Mutating a nanobody against a DUF4783 domain-containing protein

The target, from a Cytophagales bacterium: MRMIKIIASTFVLLNITFQVLAQEEVLKNIKAGFKSGNATVVSNHLSTRVEFALESDKKLLRKEKAALVLQDFFLVNKPKDFQLLHQGASKEGLKFYIGEYISVSGTHRVLIYLRKSLIEKIDISKE

The starting nanobody: EVQLVESGGGVVQPGGSLRLSCVASRITYPLEVMAWYRQTPGNQRDWLATIWPGDVTDYADSVKGRFTVSRDNAKNTVYLQMNSLRPEDTALYYCRDLMRNYWGQGTLVTVSS

Modelled complex:
């Protein structure tokens, strides 16, 4: 009984640690993808359905369509830099990020919702 | 161009309360991420609170427990409820749209006896 409780507690702690490391890697890839204009790197982390907003034109898109929209955005607005400015989290595990996307056509703000290492929302608005 | 207008500032005694409002105009969609800042003369604007979609809130340690940020998306309005006010809370208070990086012009709060 006591050994089973110790093993269960260690297992819970290990799972929490793996989730944190996976989340950090996903965020690193998202930042790199935006910074380099690589839609594939970002799109690997899209949820099956993604709420995609560009200049407040909000649509619920399948992952494949959202990837094409993001690719087109990068082609039109070639990146110079991308940096995270603000972040937050809900009690239910939803993570929020605002980044600054600096490009040849100007600066945009990017809002990203992340849950269980998958992107549920991308909102891109010109600053 | 989005225009943010703060209101509700005024003079209040220590321990009192004020509710600030920030109304957005020329906007055709709900506000997403809004924040409150304050500024004293000769200093940079200090962040106070942010409200994220789903009404997730975050606060600076200096105001946590005393200030509450909220919103009414139907009115394109964000609020800052300020309780247990202290003389050091005297400042110009600004709202900011973090997605569009717009600032309001500010509303003055004076806490003095």
């Amino acid at each position: 009984m006591r050994m089973i409780k110790i093993i269960a507690s260690t297992f819970v702690l290990l799972n929490i640690t793996f989730q944190v490391l996976a989340q950090e890697e996903v965020l690193k890839n998202i930042k790199a993808g935006f910074k380099s204009g690589n839609a594939t790197v970002v799109s690997n982390h899209l949820s099956t359905r993604v709420e995609f907003a560009l200049e407040s034109d909000k649509k619920l898109l399948r992952k494949e369509k959202a990837a094409l929209v993001l690719q087109d955005f990068f082609l039109v607005n070639k990146p110079k830099d991308f940096q995270l400015l603000h972040q937050g989290a809900s009690k239910e595990g939803l993570k929020f990020y605002i980044g600054e996307y600096i490009s040849v056509s100007g600066t945009h703000r990017v809002l990203i919702y992340l849950r269980k290492s998958l992107i549920e929302k991308i909102d891109i608005s010109k600053e | 161009e989005v225009q943010l207008v703060e209101s509700g500032g005024g003079v209040v005694q220590p321990g009192g309360s004020l509710r600030l409002s920030c109304v957005a105009s020329r906007i055709t969609y709900p506000l997403e991420v809004m924040a409150w800042y304050r500024q004293t003369p000769g200093n940079q604007r200090d962040w106070l609170a942010t409200i994220w979609p789903g009404d997730v809130t975050d606060y600076a340690d200096s105001v946590k427990g005393r200030f509450t940020v909220s919103r009414d998306n139907a009115k394109n309005t964000v609020y800052l409820q300020m309780n247990s006010l202290r003389p050091e809370d005297t400042a110009l208070y600004y709202c900011r749209d973090l997605m569009r990086n717009y600032w309001g012009q500010g509303t003055l709060v004076t806490v003095s006896s």

The site is a set of target strands bearing His86, Gln87, Gly88, Ala89, Ser90, Phe96, Ile98, Arg109, Leu111, Tyr113, Asp123 and Ser125, with Ser56 and Glu127 in loops. Numbering runs sequentially along each chain, not by an antibody scheme. All structures and outcomes here are model predictions, untested by experiment. Mutations are always in the binder, and each mutant is made from and compared with the parent sequence, the best design so far.

Q: Binder Glu32 forms a salt bridge with target Lys121 but lies near the like-charged Asp123. Leu98 packs against target His86 and Ile98, its backbone hydrogen-bonding to Arg109, while Asn101 meets Arg109 and Glu127. Can leucine, aspartate and lysine in their respective places be regarded as beneficial?

A: No, they are predicted to be highly detrimental, with no reliable pose. A charge against the target's greasy Ile98 may be costly, but the three mutations cannot be separated.

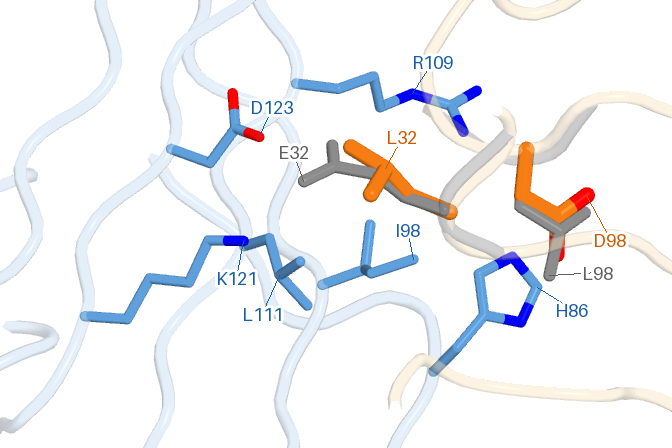
Leu32 and Asp98 laid onto the parent pose near target Ile98 and Asp123, with old side chains gray, new ones orange and target residues blue, as in all close-ups. Here and below, any dashes link polar atoms that lie close in one sampled model; some don't hold up in repeat predictions, and the text doesn't count them.

Q: Would leucine in place of Glu32, the partner of target Lys121, with proline in place of Leu98, beside target His86, damage the interface?

A: Yes, binding likely suffers greatly. The model cannot place this mutant with confidence. Leucine cannot form a salt bridge, and proline constrains the CDR3 backbone; either could matter.

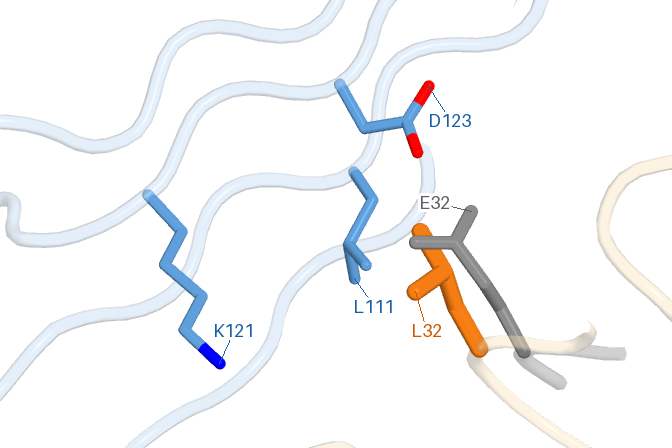
Leucine in place of Glu32, near target Lys121 and Asp123.

Q: Binder Tyr29 and Arg100 both touch target Ser56, and Leu98 rests on target Ile98. What do aspartate at 29, phenylalanine at 98 and isoleucine at 100 do to binding?

A: They weaken predicted binding sharply. With no dependable pose, there are no contacts to explain why.

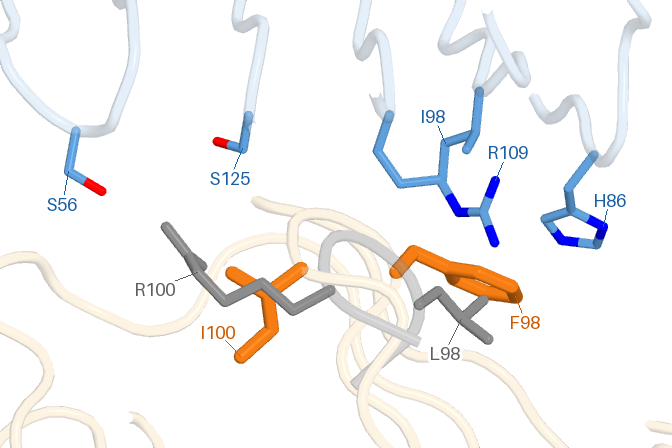
Phe98 and Ile100, with target Ser56, His86 and Ile98.

Q: Binder Pro53 packs against target Phe96 and Tyr113. Does arginine in its place, with glutamine in place of Leu98 on target His86 and Ile98, leave affinity intact?

A: No, predicted affinity drops steeply, and the pose is uncertain. Both mutations bring polar groups to largely hydrophobic surface, a plausible cause.

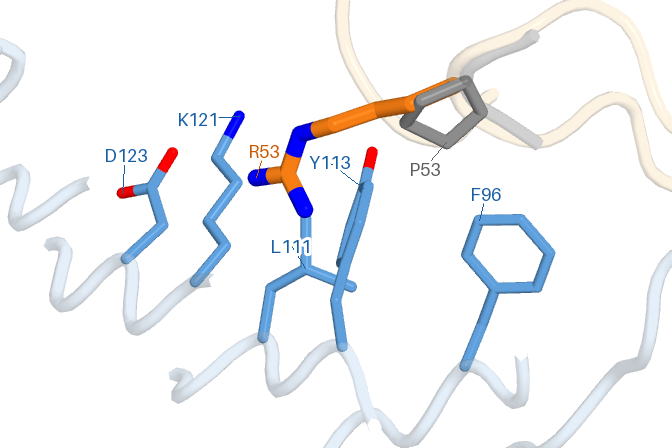
Arginine in place of Pro53, laid onto the parent pose near target Phe96 and Tyr113.

Q: Do tryptophan in place of Tyr29, which packs against target Ser56, and phenylalanine in place of Arg100, which hydrogen-bonds to it, improve binding, or are they a liability?

A: They are a predicted liability. Trp29 only grazes Ser56, Phe100 rests on target Ser125, and binder Met99 loses contact with Arg109. The new packing apparently fails to repay these losses.

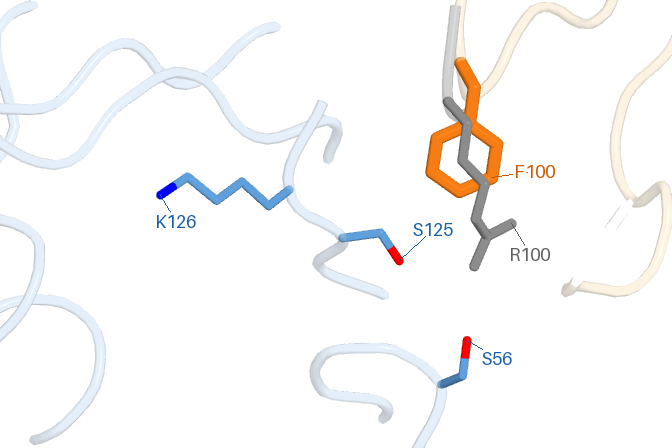
Phenylalanine in place of Arg100, near target Ser56 and Ser125.

Q: Can valine in place of Tyr29, on target Ser56, and alanine in place of Leu98, on target His86 and Ile98, be regarded as beneficial?

A: No, the pair is predicted to be very detrimental, and no convincing complex emerges. Alanine may be too short to cover the surface that leucine does.

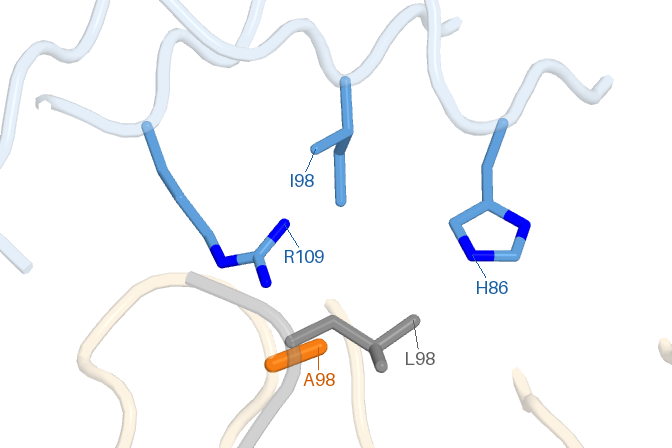
Alanine in place of Leu98, near target His86 and Ile98.

Q: Would glutamine in place of Tyr29, beside target Ser56, and proline in place of Leu98, whose backbone bonds to target Arg109, damage the interface?

A: Yes, binding likely suffers badly, again without a trustworthy pose. Both Pro98 mutants fare poorly, which casts suspicion on proline without isolating it.

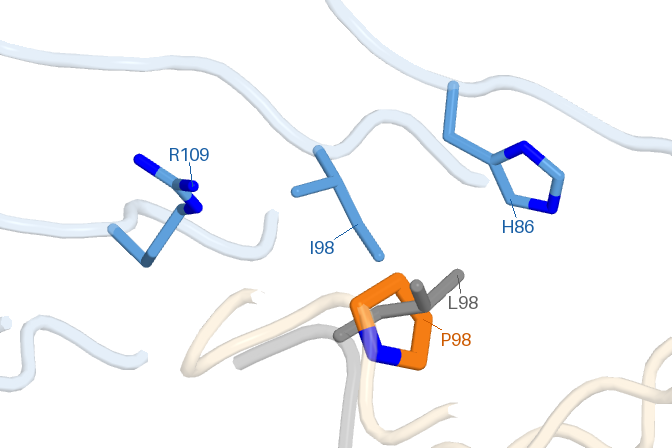
Proline in place of Leu98, near target Ile98 and Arg109.

Q: Binder Glu32 sits between target Lys121 and Asp123, and binder Val56 packs against target Ser90 and Phe96. What do lysine in place of Glu32 and alanine in place of Val56 do to binding?

A: They strengthen predicted binding, and this mutant becomes the parent sequence. Lys32 forms a salt bridge with Asp123 and hydrogen-bonds to target Ser56 and Ser125, while Ala56 keeps the Phe96 contact. Binder Tyr29 moves to Ser125 and Lys126, and Arg100 leaves Ser56. Turning repulsion into attraction probably helps, though alanine may contribute.

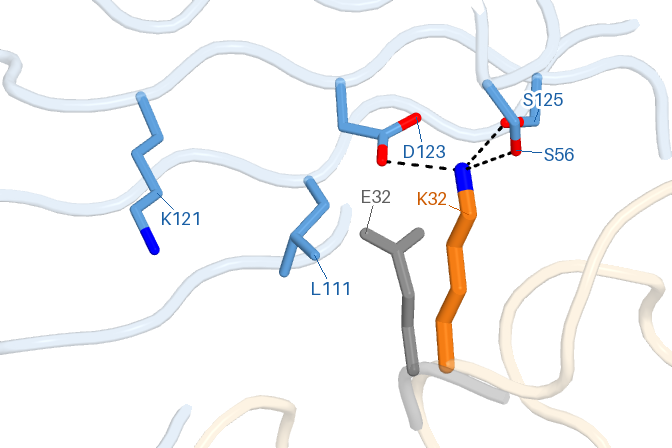
Lysine in place of Glu32, near target Ser56, Asp123 and Ser125.

Q: Binder Trp52 spans target Gln87, Gly88, Phe96, Ile98 and Leu111, while Arg100 just brushes Glu127. Do tyrosine in place of Trp52 and histidine in place of Arg100 leave affinity intact?

A: No, computed affinity falls a long way, with no credible pose. Tryptophan's broad double ring is the likelier loss, since Arg100 touches so little.

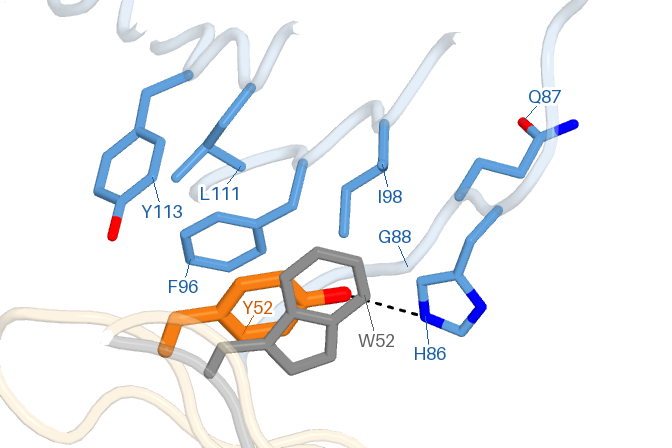
Tyrosine in place of Trp52, near target Phe96, Ile98 and Leu111.

Q: Binder Tyr29 packs against target Ser125 and bonds to the Lys126 backbone, and Val33 packs against target Ile98 and Leu111. Does alanine in place of each improve binding, or is it a liability?

A: It is a liability in the model. Ala29 makes no lasting contact and Ala33 hardly reaches Ile98, so lost packing is the probable reason.

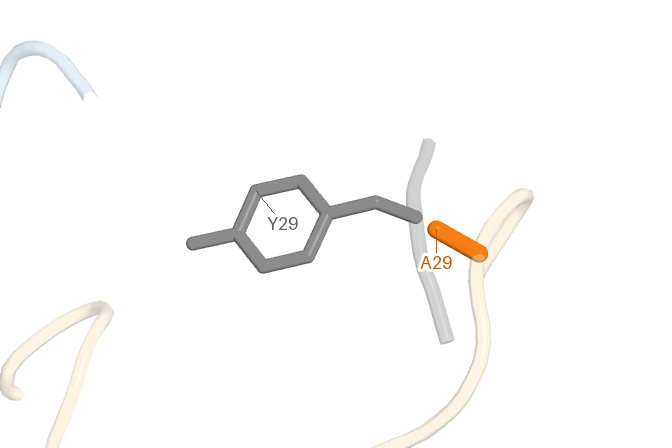
Alanine in place of Tyr29, with the parent laid onto the new pose and no target residue close enough to draw.

Q: Can asparagine in place of Trp52, on the target's hydrophobic patch, and serine in place of Arg96, near the like-charged target Arg109, be regarded as beneficial?

A: No, they are predicted to be strongly detrimental. The binder docks differently, with Asn52 skimming target Asp123 and Ser96 making no steady contact. Any relief of repulsion seems outweighed by losing the tryptophan.

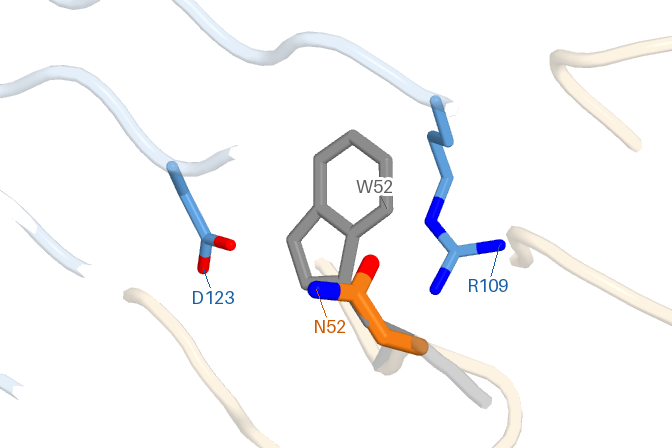
Asparagine in place of Trp52, with the parent laid onto the new pose, near target Arg109 and Asp123.

Q: Binder Tyr29 touches target Ser125 and Lys126, Pro53 lies on Leu111 and Tyr113, and Arg100 grazes Glu127. Would glutamine, tyrosine and serine in their respective places damage the interface?

A: Yes, binding likely suffers severely, and the pose is unresolved. Replacing proline might reshape CDR2 beside Trp52, but any of the three could be responsible.

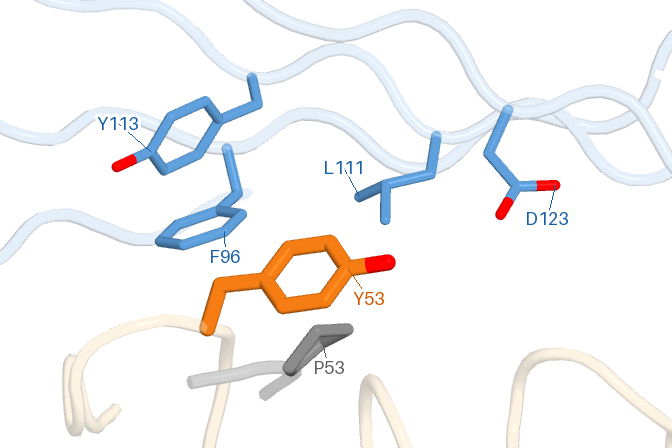
Tyrosine in place of Pro53, near target Leu111 and Tyr113.

Q: What do threonine in place of Val33, on target Ile98 and Leu111, and valine in place of Pro53, on Leu111 and Tyr113, do to binding?

A: They greatly weaken modelled binding, leaving no reliable pose. Threonine resembles valine in shape, but its hydroxyl may suit this greasy spot poorly, and the proline's rigidity is lost too.

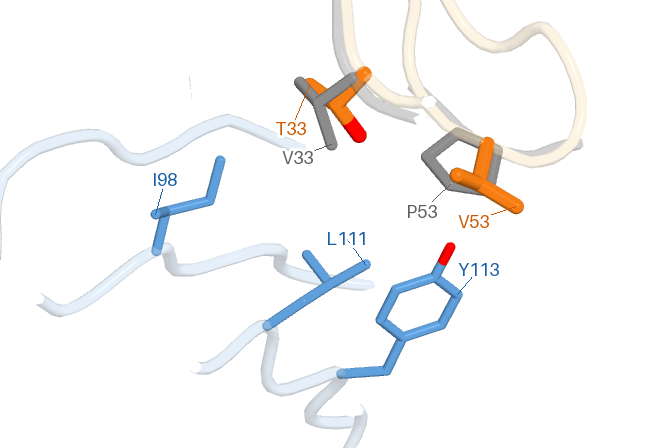
Thr33 and Val53 laid onto the parent pose near target Ile98, Leu111 and Tyr113.

Q: Binder Val33 and Leu98 both pack against target Ile98. Do threonine and glycine in their respective places leave affinity intact?

A: No, affinity is expected to drop heavily, and the model settles on no pose. Both mutations remove hydrophobic cover from one patch, and glycine may also loosen CDR3.

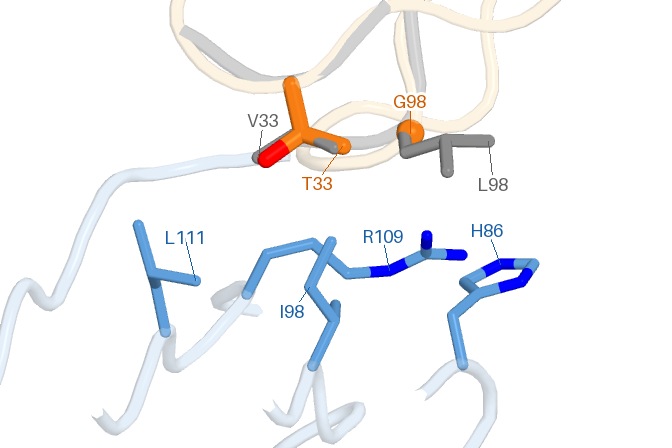
Thr33 and Gly98 laid onto the parent pose near target His86, Ile98 and Leu111.

Q: Binder Asp58 skims target Gln87 and Gly88, Arg96 lies near Arg109, and Arg100 brushes Glu127. Do serine, tyrosine and valine in their respective places improve binding, or are they a liability?

A: They improve predicted binding, giving a new parent sequence. Tyr96 hydrogen-bonds to Arg109, while Ser58 and Val100 touch the target only lightly. Binder Trp47 and Thr50 now engage target His86, although Tyr29 and Lys32 lose their hold around Ser125. Trading repulsion for a hydrogen bond is a plausible but unproven cause.

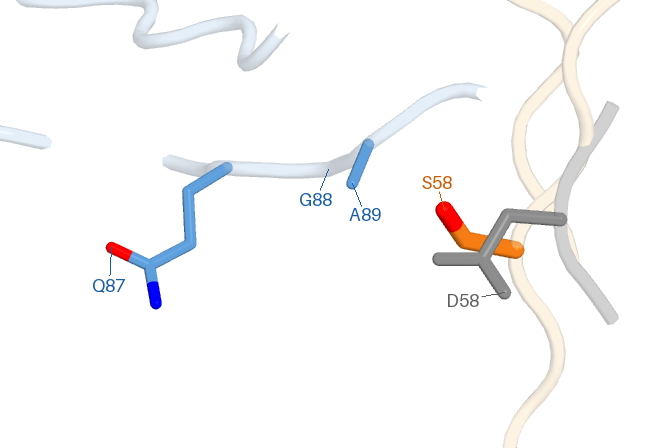
Serine in place of Asp58, near target Gln87, Gly88 and Ala89.

Q: Can asparagine in place of Ser58, which grazes target Gln87 through Ala89, and arginine in place of Val100, which grazes Lys126 and Glu127, be regarded as beneficial?

A: Yes, they are predicted to be beneficial, and both enter the parent sequence. Asn58 packs against Gly88 and hydrogen-bonds to the Ala89 backbone, while Arg100 scarcely meets Glu127. Binder Met99 regains target Arg109, and Pro53 leaves Tyr113. Asparagine's longer reach to the strand may explain the gain.

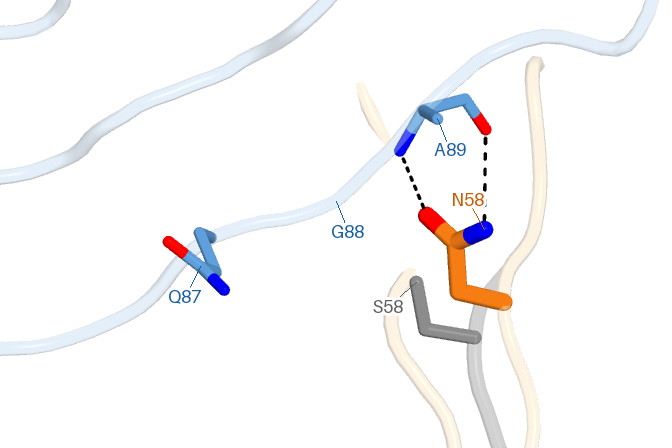
Asparagine in place of Ser58, near target Gly88 and Ala89.

Q: Binder Lys32 pairs with target Asp123, Tyr96 bonds to Arg109, and Asn101 bonds to both Arg109 and Glu127. Would glutamate, arginine and glutamate in their respective places damage the interface?

A: Yes, binding likely suffers greatly. Glu101 gains a salt bridge with Arg109 and a hydrogen bond to target His86, but Glu32 faces the like-charged Asp123 and Arg96 hardly touches His86. Binder Trp47 loses its packing on His86, and Thr50 its hydrogen bond. One new salt bridge apparently cannot offset all this.

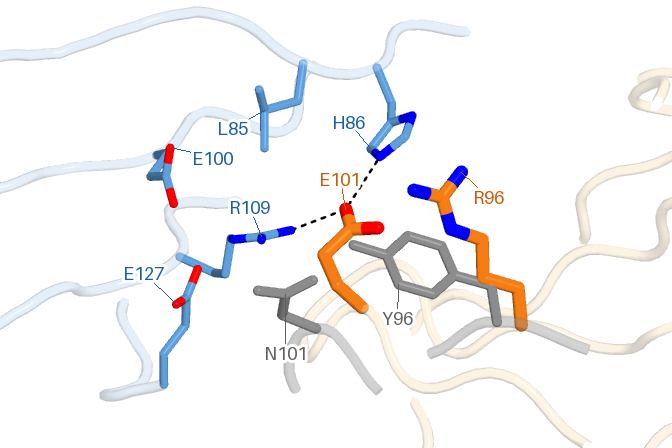
Glu101 and Arg96, near target His86, Arg109 and Glu127.

Q: What do histidine in place of Tyr29, now back on target Ser56, and tyrosine in place of Leu98, on target His86 and Ile98, do to binding?

A: Nothing notable; predicted binding holds steady, and the parent sequence stays. Both new residues keep the old contacts, including the backbone bond to target Arg109. Position 98 can therefore take a ring here, which suggests that size alone does not explain the earlier Phe98 mutant.

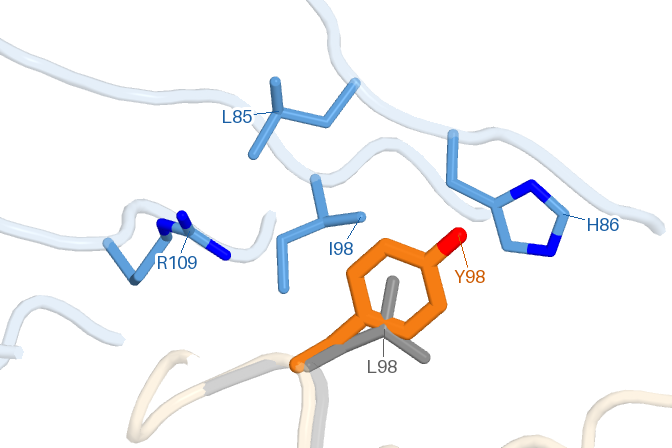
Tyrosine in place of Leu98, near target His86, Ile98 and Arg109.

Q: Binder Thr50 hydrogen-bonds to target His86, and Asn101 to Arg109 and Glu127. Do isoleucine in place of Thr50 and aspartate in place of Asn101 leave affinity intact?

A: No, predicted affinity drops sharply, with no believable pose. Isoleucine lacks the bonding hydroxyl and aspartate may repel Glu127, so either could be the cause.

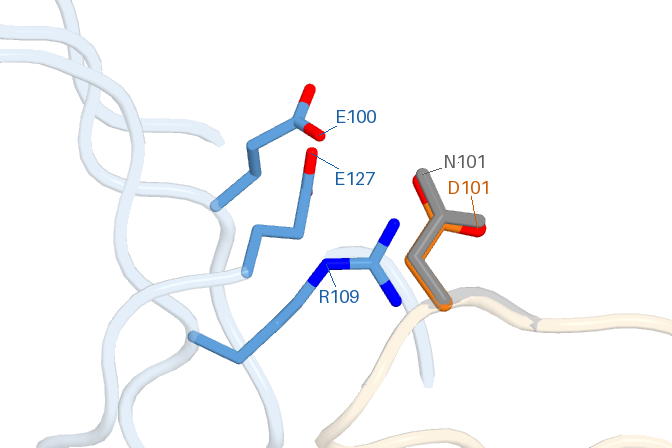
Aspartate in place of Asn101, laid onto the parent pose near target Arg109 and Glu127.

The best design carries Lys32, Ala56, Asn58 and Tyr96, and is predicted to bind far better than the start, with a confidently modelled interface: EVQLVESGGGVVQPGGSLRLSCVASRITYPLKVMAWYRQTPGNQRDWLATIWPGDATNYADSVKGRFTVSRDNAKNTVYLQMNSLRPEDTALYYCYDLMRNYWGQGTLVTVSS

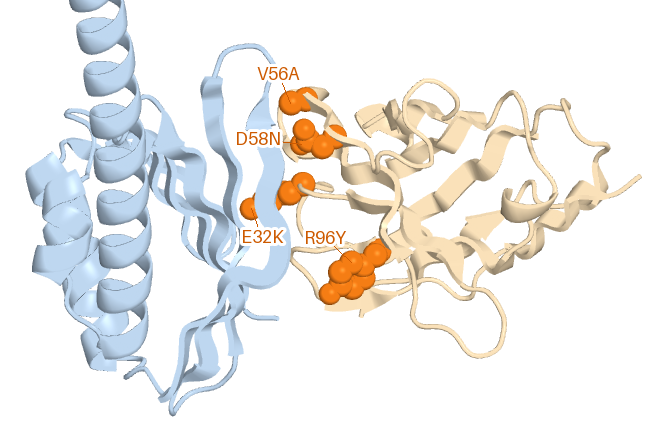
The final complex, with the target pale blue, the binder pale orange and side chains that differ from the start as orange spheres.

The predictions favor hydrophobic cover over target Phe96, Ile98 and Leu111, supplied by binder Trp52, Val33, Met99 and leucine or tyrosine at 98, with Pro53 retained and alanine sufficient at 56. Around that core they favor matched polar partners: Lys32 for target Asp123, Tyr96 for Arg109, neutral Asn101 between Arg109 and Glu127, Thr50 for His86, and Asn58 for the Ala89 backbone.

They disfavor replacing Trp52 or Pro53, shrinking Val33 or making it polar, putting proline or small or strongly polar residues at 98, charging position 101, and setting like charges against target Asp123 or Arg109. Every mutant combines mutations, so each single-position preference remains an inference.